Reading side-chain swaps in a minibinder against an Acidovorax DUF6869 protein

The binder covers a patch of helices and loops on a DUF6869 domain-containing protein from an unclassified Acidovorax. This surface mixes tryptophans and acidic side chains with flatter stretches of glycine, alanine and valine. The 82-residue binder meets it mainly through helix 1. Every structure and verdict here comes from computation, with no affinity measured.

Target: MIDRSPSEIAEEWLNAWRQSNTPATGPGVGDSILDWELPRDFPELAWTCILLILEQIGRPDEDRRFAVLAAGPLEDLMDLHGEAFIDRAVKEAQRDPRFALLLGGVWRSEIAEPVWERMGAVAKRGW

Starting binder: MSEEFERLRHLLRMYVRYLLFRFLKKNLSPEKKEEIKKLAMEAVKEYVKEAKKEYKELGVDEPSLALEYADRIIEEILEKVQ

This is the structural model for those sequences.
């Protein structure tokens, strides 16, 4: 049961991954449910939170957390629920160049080949 | 392996990609990659030390095991940088 709004979860994630010059700074286990529970058990909520966060952080050269958003929540979502989300991911990448860039930060991991191929067709690499 | 251990391992992977973000997709010499690997490993040692203080009940009492996973993750990431 998730008792927080997508906006509250997005804010929690942004705070957990706040930028710092010290290597010891970073989230602990359990500091953000978007980093584990949501992509696994509540994928619709994870999708909403990813889009809200992307809206806040913008571009990869402006915010280090862009890489984490791609490498963590989005990669997990596509790895675990790619068949259910690939149509939406393709559509969003075509609508918003920032999402295409975000998708370009996702590594194959265990993503099913048909999903991976469609992601590759719309993702923007080079960052 | 326990779910709590898998969560820590996953977080370490995200943290290493966060640390190495500025070096991803760069042209790096083998010497520079080795230097970055050493610095990343030192940063991860400090991160694991702080996490252990706060996660005693997770059953991750062996710093060497967590550092072994971190080493593998750093190698994997630097291999992708080419």
């Amino acid at each position: 049961m998730i008792d927080r709004s997508p906006s509250e979860i997005a804010e929690e994630w942004l705070n957990a991954w706040r930028q710092s010059n010290t290597p010891a700074t970073g989230p602990g286990v359990g500091d953000s449910i978007l980093d584990w529970e949501l992509p696994r058990d509540f994928p619709e909520l994870a999708w909403t939170c990813i889009l809200l966060i992307l809206e806040q952080i913008g571009r990869p050269d402006e915010d280090r957390r862009f890489a984490v958003l791609a490498a963590g929540p989005l990669e997990d979502l596509m790895d675990l629920h790619g068949e259910a989300f690939i149509d939406r991911a393709v559509k969003e990448a075509q609508r918003d160049p920032r999402f295409a860039l975000l998708l370009g930060g996702v590594w194959r991991s265990e993503i099913a080949e048909p999903v991976w191929e469609r992601m590759g067709a719309v993702a923007k690499r080079g960052w | 392996m326990s779910e709590e251990f898998e969560r820590l391992r996953h977080l370490l992977r995200m943290y290493v990609r966060y640390l190495l973000f500025r070096f991803l997709k760069k042209n790096l010499s083998p010497e520079k990659k080795e230097e970055i690997k050493k610095l990343a490993m030192e940063a991860v040692k400090e991160y694991v030390k702080e996490a252990k203080k706060e996660y005693k009940e997770l059953g991750v009492d062996e710093p060497s095991l967590a550092l072994e996973y971190a080493d593998r993750i750093i190698e994997e990431i630097l291999e992708k940088v080419q």

Each mutant is made from the current lead and compared with it. The starting binder holds that role first.

1. Against the target, the R7Q/Y55M form is predicted to perform far worse than the current lead. Binder R7 lies against target V29 and W36 and forms a salt bridge with E37, while the binder's loop residue Y55 covers target G28 and V29 and hydrogen-bonds to the V29 backbone. Glutamine lacks the charge, and methionine lacks the ring and hydroxyl. The mutant cannot be placed reliably, and either loss could be responsible.

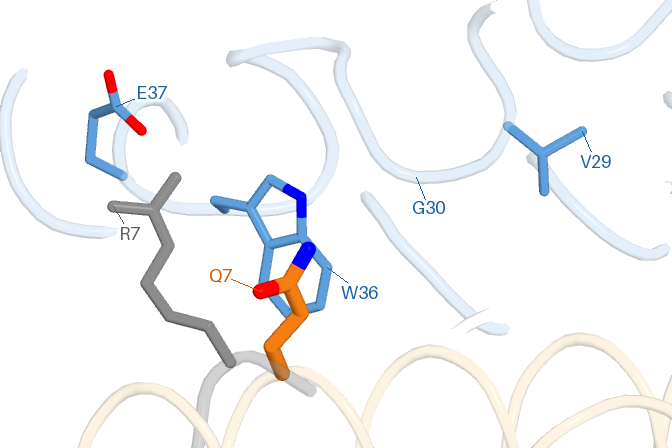
R7Q near target V29, W36 and E37, with the old side chain gray, the new one orange and target residues blue. In every panel, a dashed line is a polar contact in that particular model; only those that persist from model to model count as bonds in the text.

2. Next come E6F and Y18W, both in helix 1. Predicted binding is diminished. Binder E6 only grazes target W36, whereas Y18 rests against target W17, R64 and V68. Tryptophan may be too bulky for that space, but with no dependable model of the complex and a second swap present, this is only a guess.

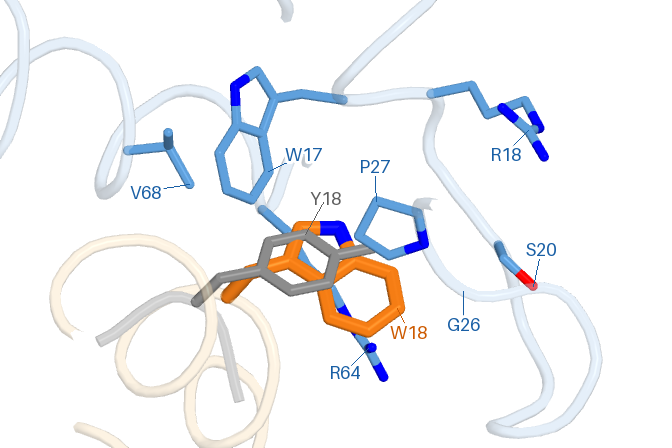
Y18W with target W17, R64 and V68.

3. For R17S with Y18F, the model predicts severely impaired binding. Binder R17 touches target A71 and W107, pairs with E75 and hydrogen-bonds to the G105 backbone. Serine is too short to span these partners, while phenylalanine at 18 keeps the ring and drops the hydroxyl. Losing the arginine looks the larger change, though no trustworthy pose emerges to support that reading.

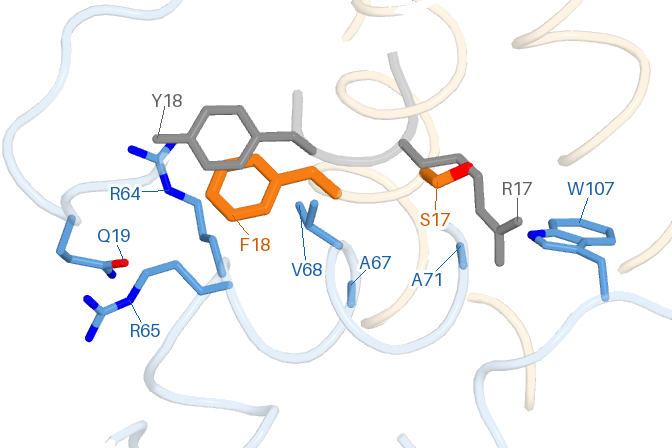
R17S and Y18F with target R64, V68, A71 and W107.

4. The Y18A/Y47F form is predicted to perform far better than the current lead. Of its old partners, target W17, R64 and V68, position 18 keeps only R64. In helix 2, F47 rests on target P27, where tyrosine touched G26 and hydrogen-bonded to the P27 backbone. Binder E6, L11 and Y15 gain contact with target W36, D35 and W17, respectively, although Y15 loses its bond to the P23 backbone. Removing a bulky ring may let helix 1 seat better, but the credit belongs to the pair. Both swaps carry forward in the new lead.

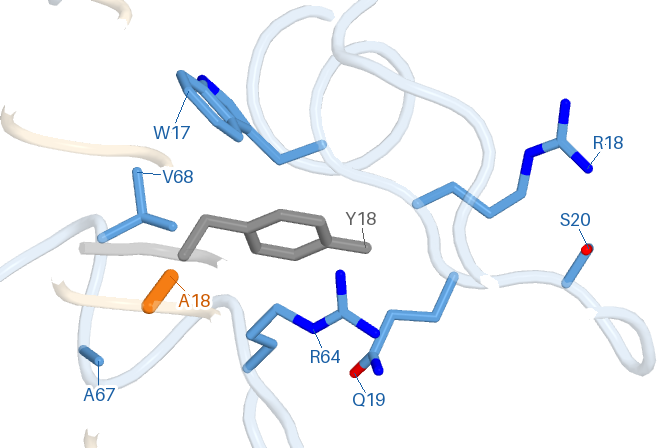
Y18A with target W17, R64, A67 and V68.

5. Now take R7K with Y15V. Computed binding is sharply diminished. In the current lead, binder R7 forms salt bridges with target D31 and E37. Lysine keeps E37 and the contact with W36 but misses D31, perhaps because its compact amino group spans less than arginine's broad tip. Valine at 15 still touches target W17 but not P27. The binder also shifts, and its I77 leaves target W107.

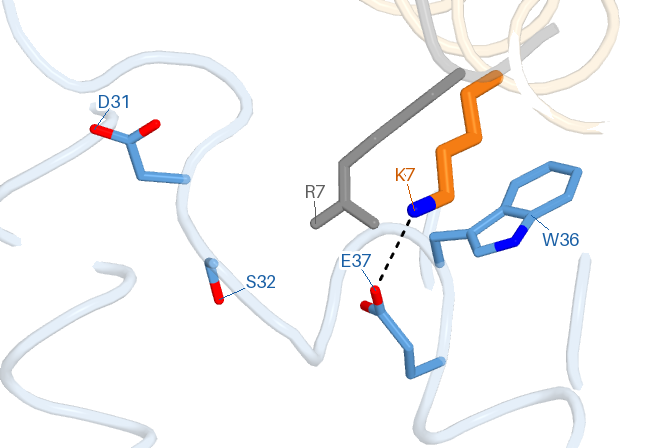
R7K with target D31, W36 and E37.

6. The model's answer for F21W with E76K is impaired binding. Binder F21 lies against target P60, A67 and W127, and tryptophan exchanges P60 for D61. In helix 3, binder E76 brushes target W107, while lysine finds no lasting partner. The binder moves, gaining a salt bridge from its R13 to target D76 but losing the contacts of L11 with D35 and I77 with W107. The larger ring may be displacing it.

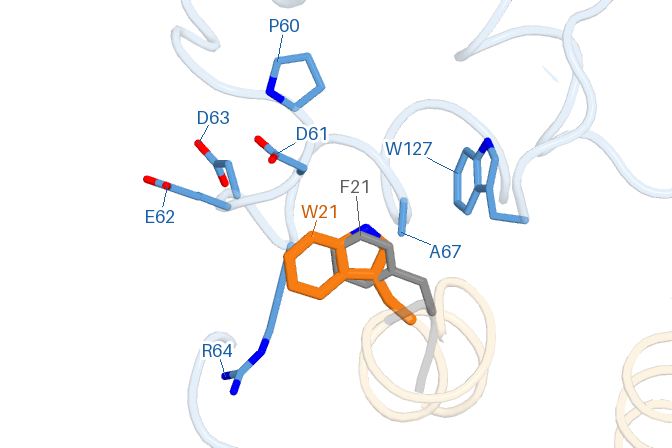
F21W with target P60, D61, A67 and W127.

7. With R7W and L11A, the binder is expected to perform far worse than the current lead. Tryptophan cannot replace the salt bridges from R7 to target D31 and E37, and alanine shortens the side chain that meets target D35. Both changes could loosen the same part of helix 1, but the mutant has no credible docked position to inspect.

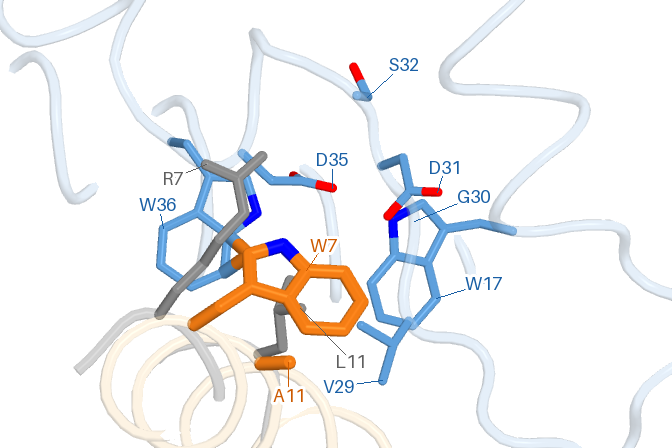
R7W and L11A with target V29, D31, D35 and W36.

8. Here F47L and K80L are examined, and predicted binding falls steeply. Leucine at 47 touches target W17 and V29 instead of P27. In helix 3, leucine at 80 lets go of target W107, which lysine lay against. As the binder shifts, its R17 loses target A71 and the G105 backbone and bonds to S109 instead. The new contacts apparently fail to compensate, and neither swap can be blamed alone.

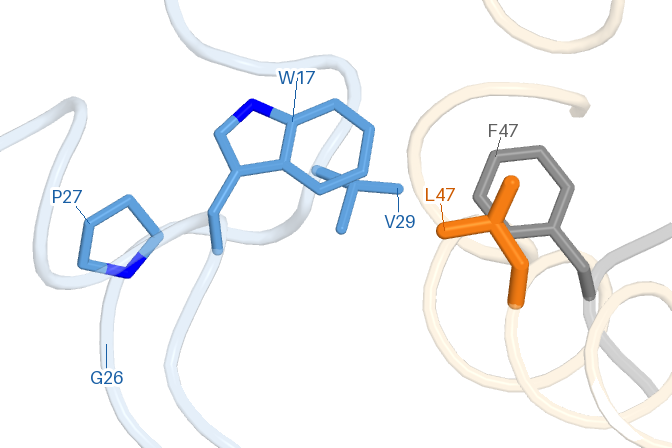
F47L with target W17, P27 and V29.

9. Model output for A18G with E50K shows essentially unaltered binding. Alanine touches target R64, whereas glycine only skims R64, A67 and V68. In helix 2, K50 hydrogen-bonds to the target G26 backbone, where glutamate just brushed V29. Position 18 seems to need very little side chain, although a gain at 50 could mask a cost there. The current lead stays.

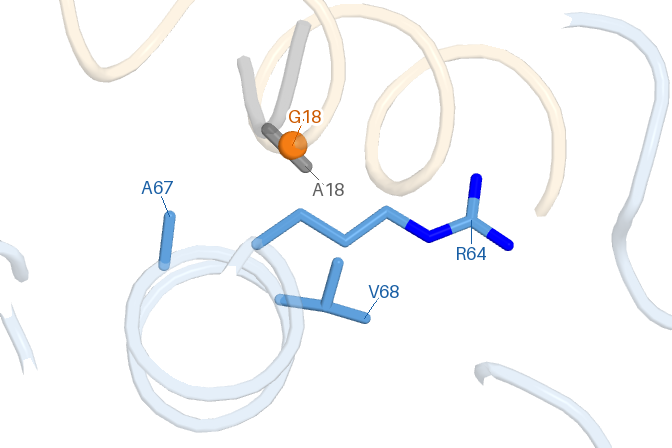
A18G with target R64, A67 and V68.

10. The E6Y/Y55N form is predicted to fall far short of the current lead. Binder E6 rests against target W36, and Y55 both touches and hydrogen-bonds to target D31. Asparagine can make hydrogen bonds too, but with much less reach. No reliable pose is found. As in mutants 1 and 2, replacing Y55 or putting a ring at 6 accompanies a loss, without either being isolated.

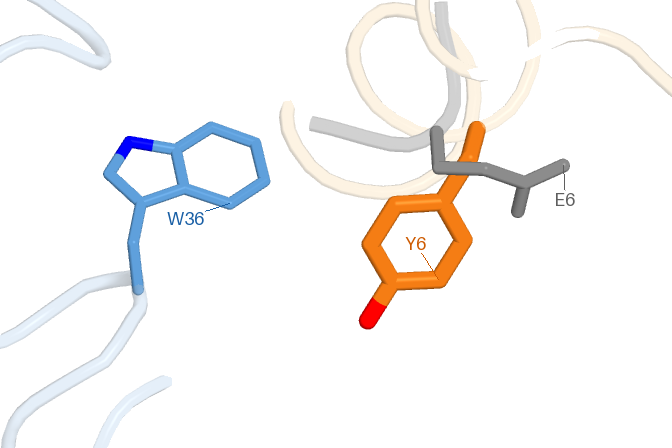
E6Y beside target W36.

11. Consider H10T with R22P. Predicted binding is greatly enhanced. Threonine keeps the contact with target W36 but gives up histidine's hydrogen bonds to D76 and the D35 backbone. Binder R13 now lies along target E75 and forms a salt bridge with D76, while binder R17 releases E75 and W107. The smaller residue at 10 may leave room for R13 to reach the acids.

Neither residue at 22 has a steady target contact. Proline may reshape the end of helix 1, where F21 trades target W127 for E62, and it removes a positive charge that sat near target R64 in the starting model. The contributions cannot be separated, and both swaps join the current lead.

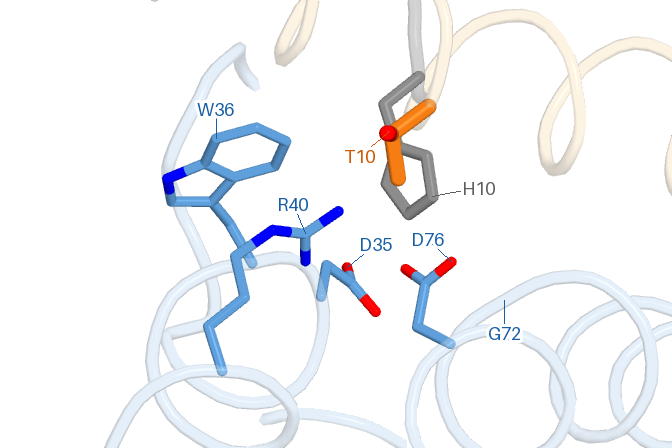
H10T with target D35, W36 and D76.

12. For R7K with M14Q, the model gives badly impaired binding. Lysine retains target W36 and the E37 salt bridge and adds G30. Glutamine keeps methionine's neighbours, target W17, D35, V68 and G72, and even hydrogen-bonds to D35. The contacts alone do not explain the drop. One possibility is that burying a polar amide in this largely nonpolar hollow costs more than the bond repays.

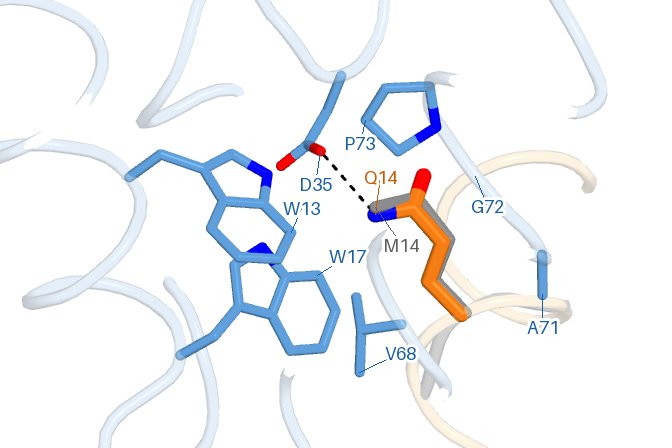
M14Q with target W17, D35, V68 and G72.

13. Against the target, R13A/A18D is expected to do far worse than the current lead. Alanine at 13 forfeits the salt bridges to target E75 and D76 and the hydrogen bond to the A71 backbone. Aspartate at 18 gains a salt bridge to target R64, but puts a charge against nonpolar W17 and V68. Either the lost arginine or that awkwardly placed charge could outweigh the new pairing.

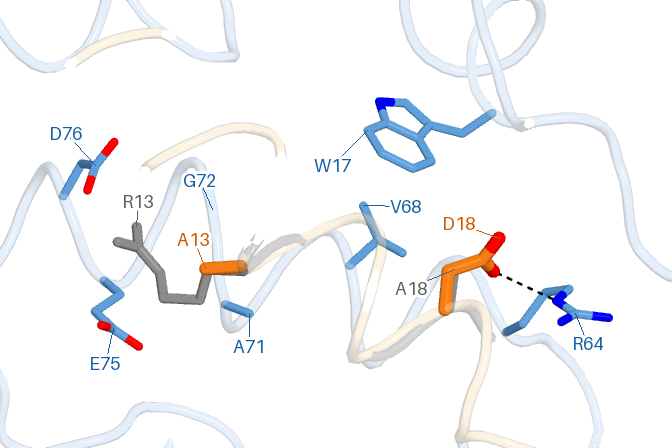
R13A and A18D with target R64, V68, E75 and D76.

14. This mutant combines M14Q with V60E, and modelled binding is strongly diminished. Glutamine again occupies methionine's place and bonds to target D35, while binder F47 loses target V29. Position 60, in a binder loop, has no regular target partner before or after. Together with mutant 12, this makes glutamine the likely culprit, although V60E could affect the binder's own fold.

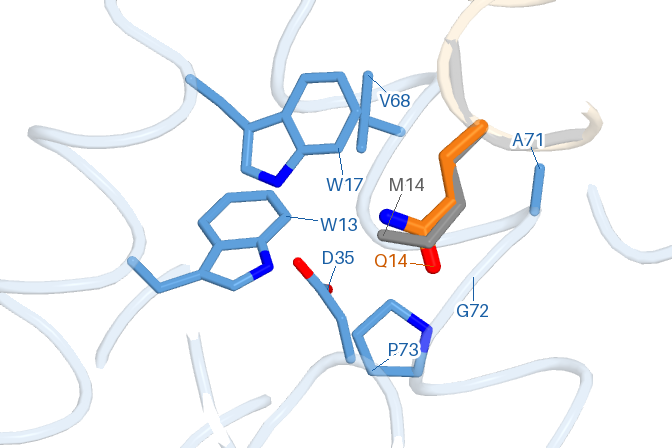
M14Q among target W17, D35, V68 and G72.

15. The prediction for Y15F with I73Y is roughly unaltered binding. Without its hydroxyl, position 15 loses the hydrogen bond to the target A24 backbone and moves from A24 to P23. In helix 3, tyrosine at 73 touches target W107, as isoleucine did. The hydroxyl at 15 seems dispensable in this pairing, perhaps because the ring still covers the loop. Neither swap is kept.

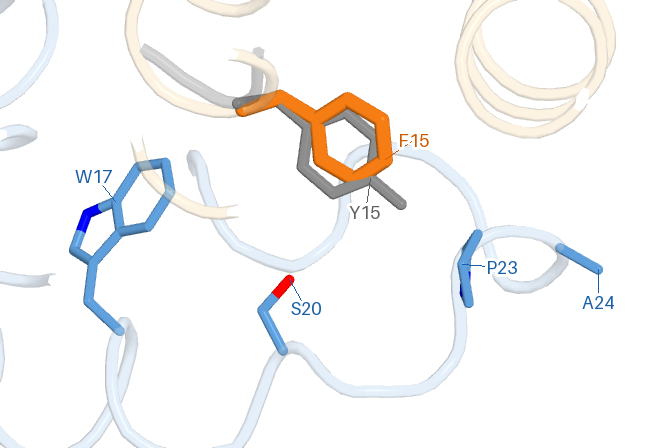
Y15F with target P23 and A24.

16. The M14F/F47M form is computed to perform far worse than the current lead. Phenylalanine at 14 keeps methionine's neighbours and adds target A71, while methionine at 47 moves from target V29 to W17 and P27. Binder E6, R13 and F21 lose close contact with target W36, E75 and D61, respectively. A rigid ring may fit the hollow poorly, but mutant 8 also suffers when 47 loses its ring, so both swaps are suspects.

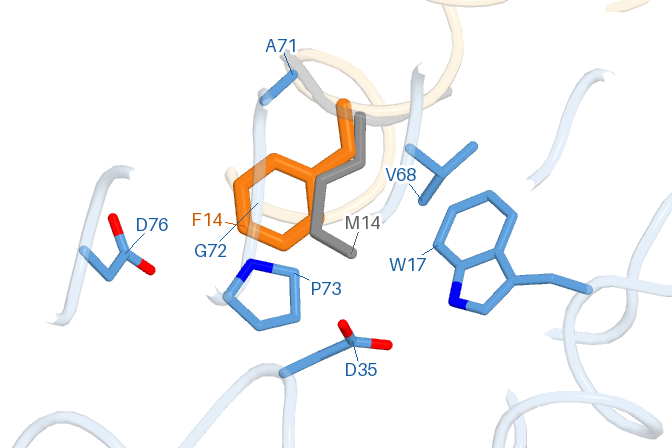
M14F with target W17, V68, A71 and G72.

17. Here the swaps are R13K and M14I. Predicted binding is much diminished. Lysine preserves the salt bridges to target E75 and D76 and the A71 backbone bond, but no longer lies along E75. Isoleucine touches the same residues as methionine. Further along, binder A18 loses target R64, and F21 trades D61 and E62 for W127. Branched isoleucine may seat the helix differently, or lysine may cover the acids less well.

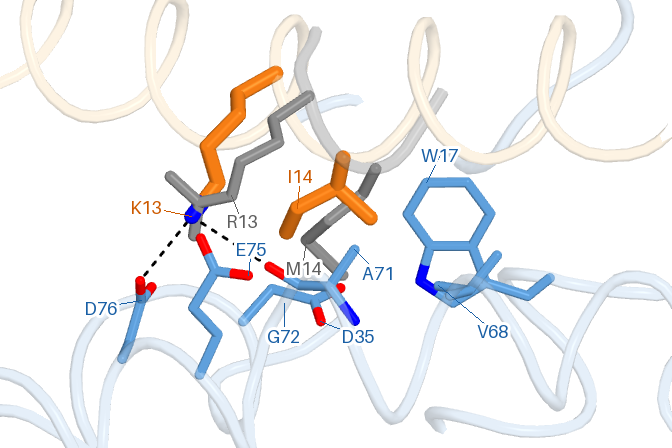
R13K and M14I with target W17, V68, E75 and D76.

18. For E3Y with A51I, the model reports impaired binding. Tyrosine at 3, near the start of helix 1, keeps glutamate's contact with target W36 and adds a hydrogen bond to it. In helix 2, isoleucine at 51 loses alanine's faint touch on target V29. These small contact changes leave the decline unexplained.

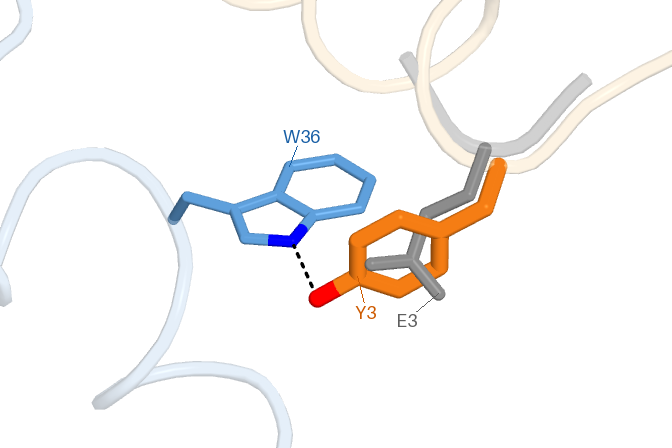
E3Y beside target W36.

The best design overall is mutant 11, carrying H10T, Y18A, R22P and Y47F. Its predicted binding is far better than that of the starting binder, and its interface is modelled with confidence.

Final binder: MSEEFERLRTLLRMYVRALLFPFLKKNLSPEKKEEIKKLAMEAVKEFVKEAKKEYKELGVDEPSLALEYADRIIEEILEKVQ

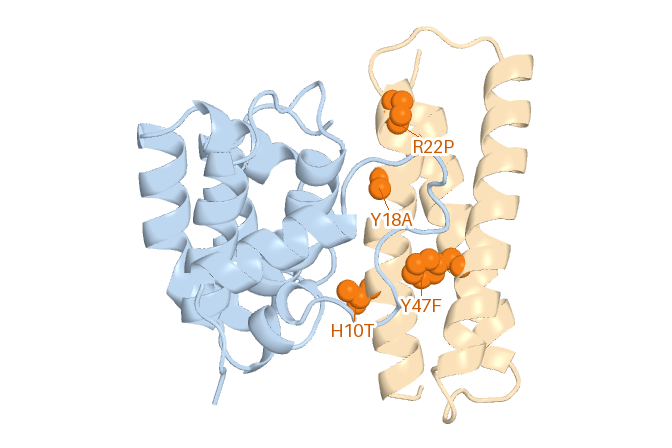
The final complex, with the target pale blue, the binder pale orange and side chains that differ from the start as orange spheres.

So what does this target want? Since every mutant carries paired swaps, the preferences are inferences. The predictions favor a helix centred on flexible, nonpolar M14, set among target W17, D35, V68 and G72. On either side they favor a small residue: threonine at 10 against target W36, and alanine, or possibly glycine, at 18 beside R64. Binder arginines supply the polar grip, with R7 reaching target E37, R13 reaching E75 and D76, and R17 bonding to the G105 backbone.

Around that core, the models favor binder L11, F47 and Y55 over target V29, an aromatic ring at 15 against the P23 and A24 loop, and F21 along target D61 to R64 and A67. Proline at 22 accompanies the gain without a steady contact. Binder E3 and E6 flank target W36, and I73, E76 and I77 cover W107.

The predictions argue against glutamine, isoleucine or phenylalanine at 14, bulk or charge at 18, replacing those arginines even with lysine, removing the rings at 15, 47 or 55, and adding larger rings at 3, 6 or 21. They favor a well-seated helix over extra hydrogen bonds or salt bridges added for their own sake.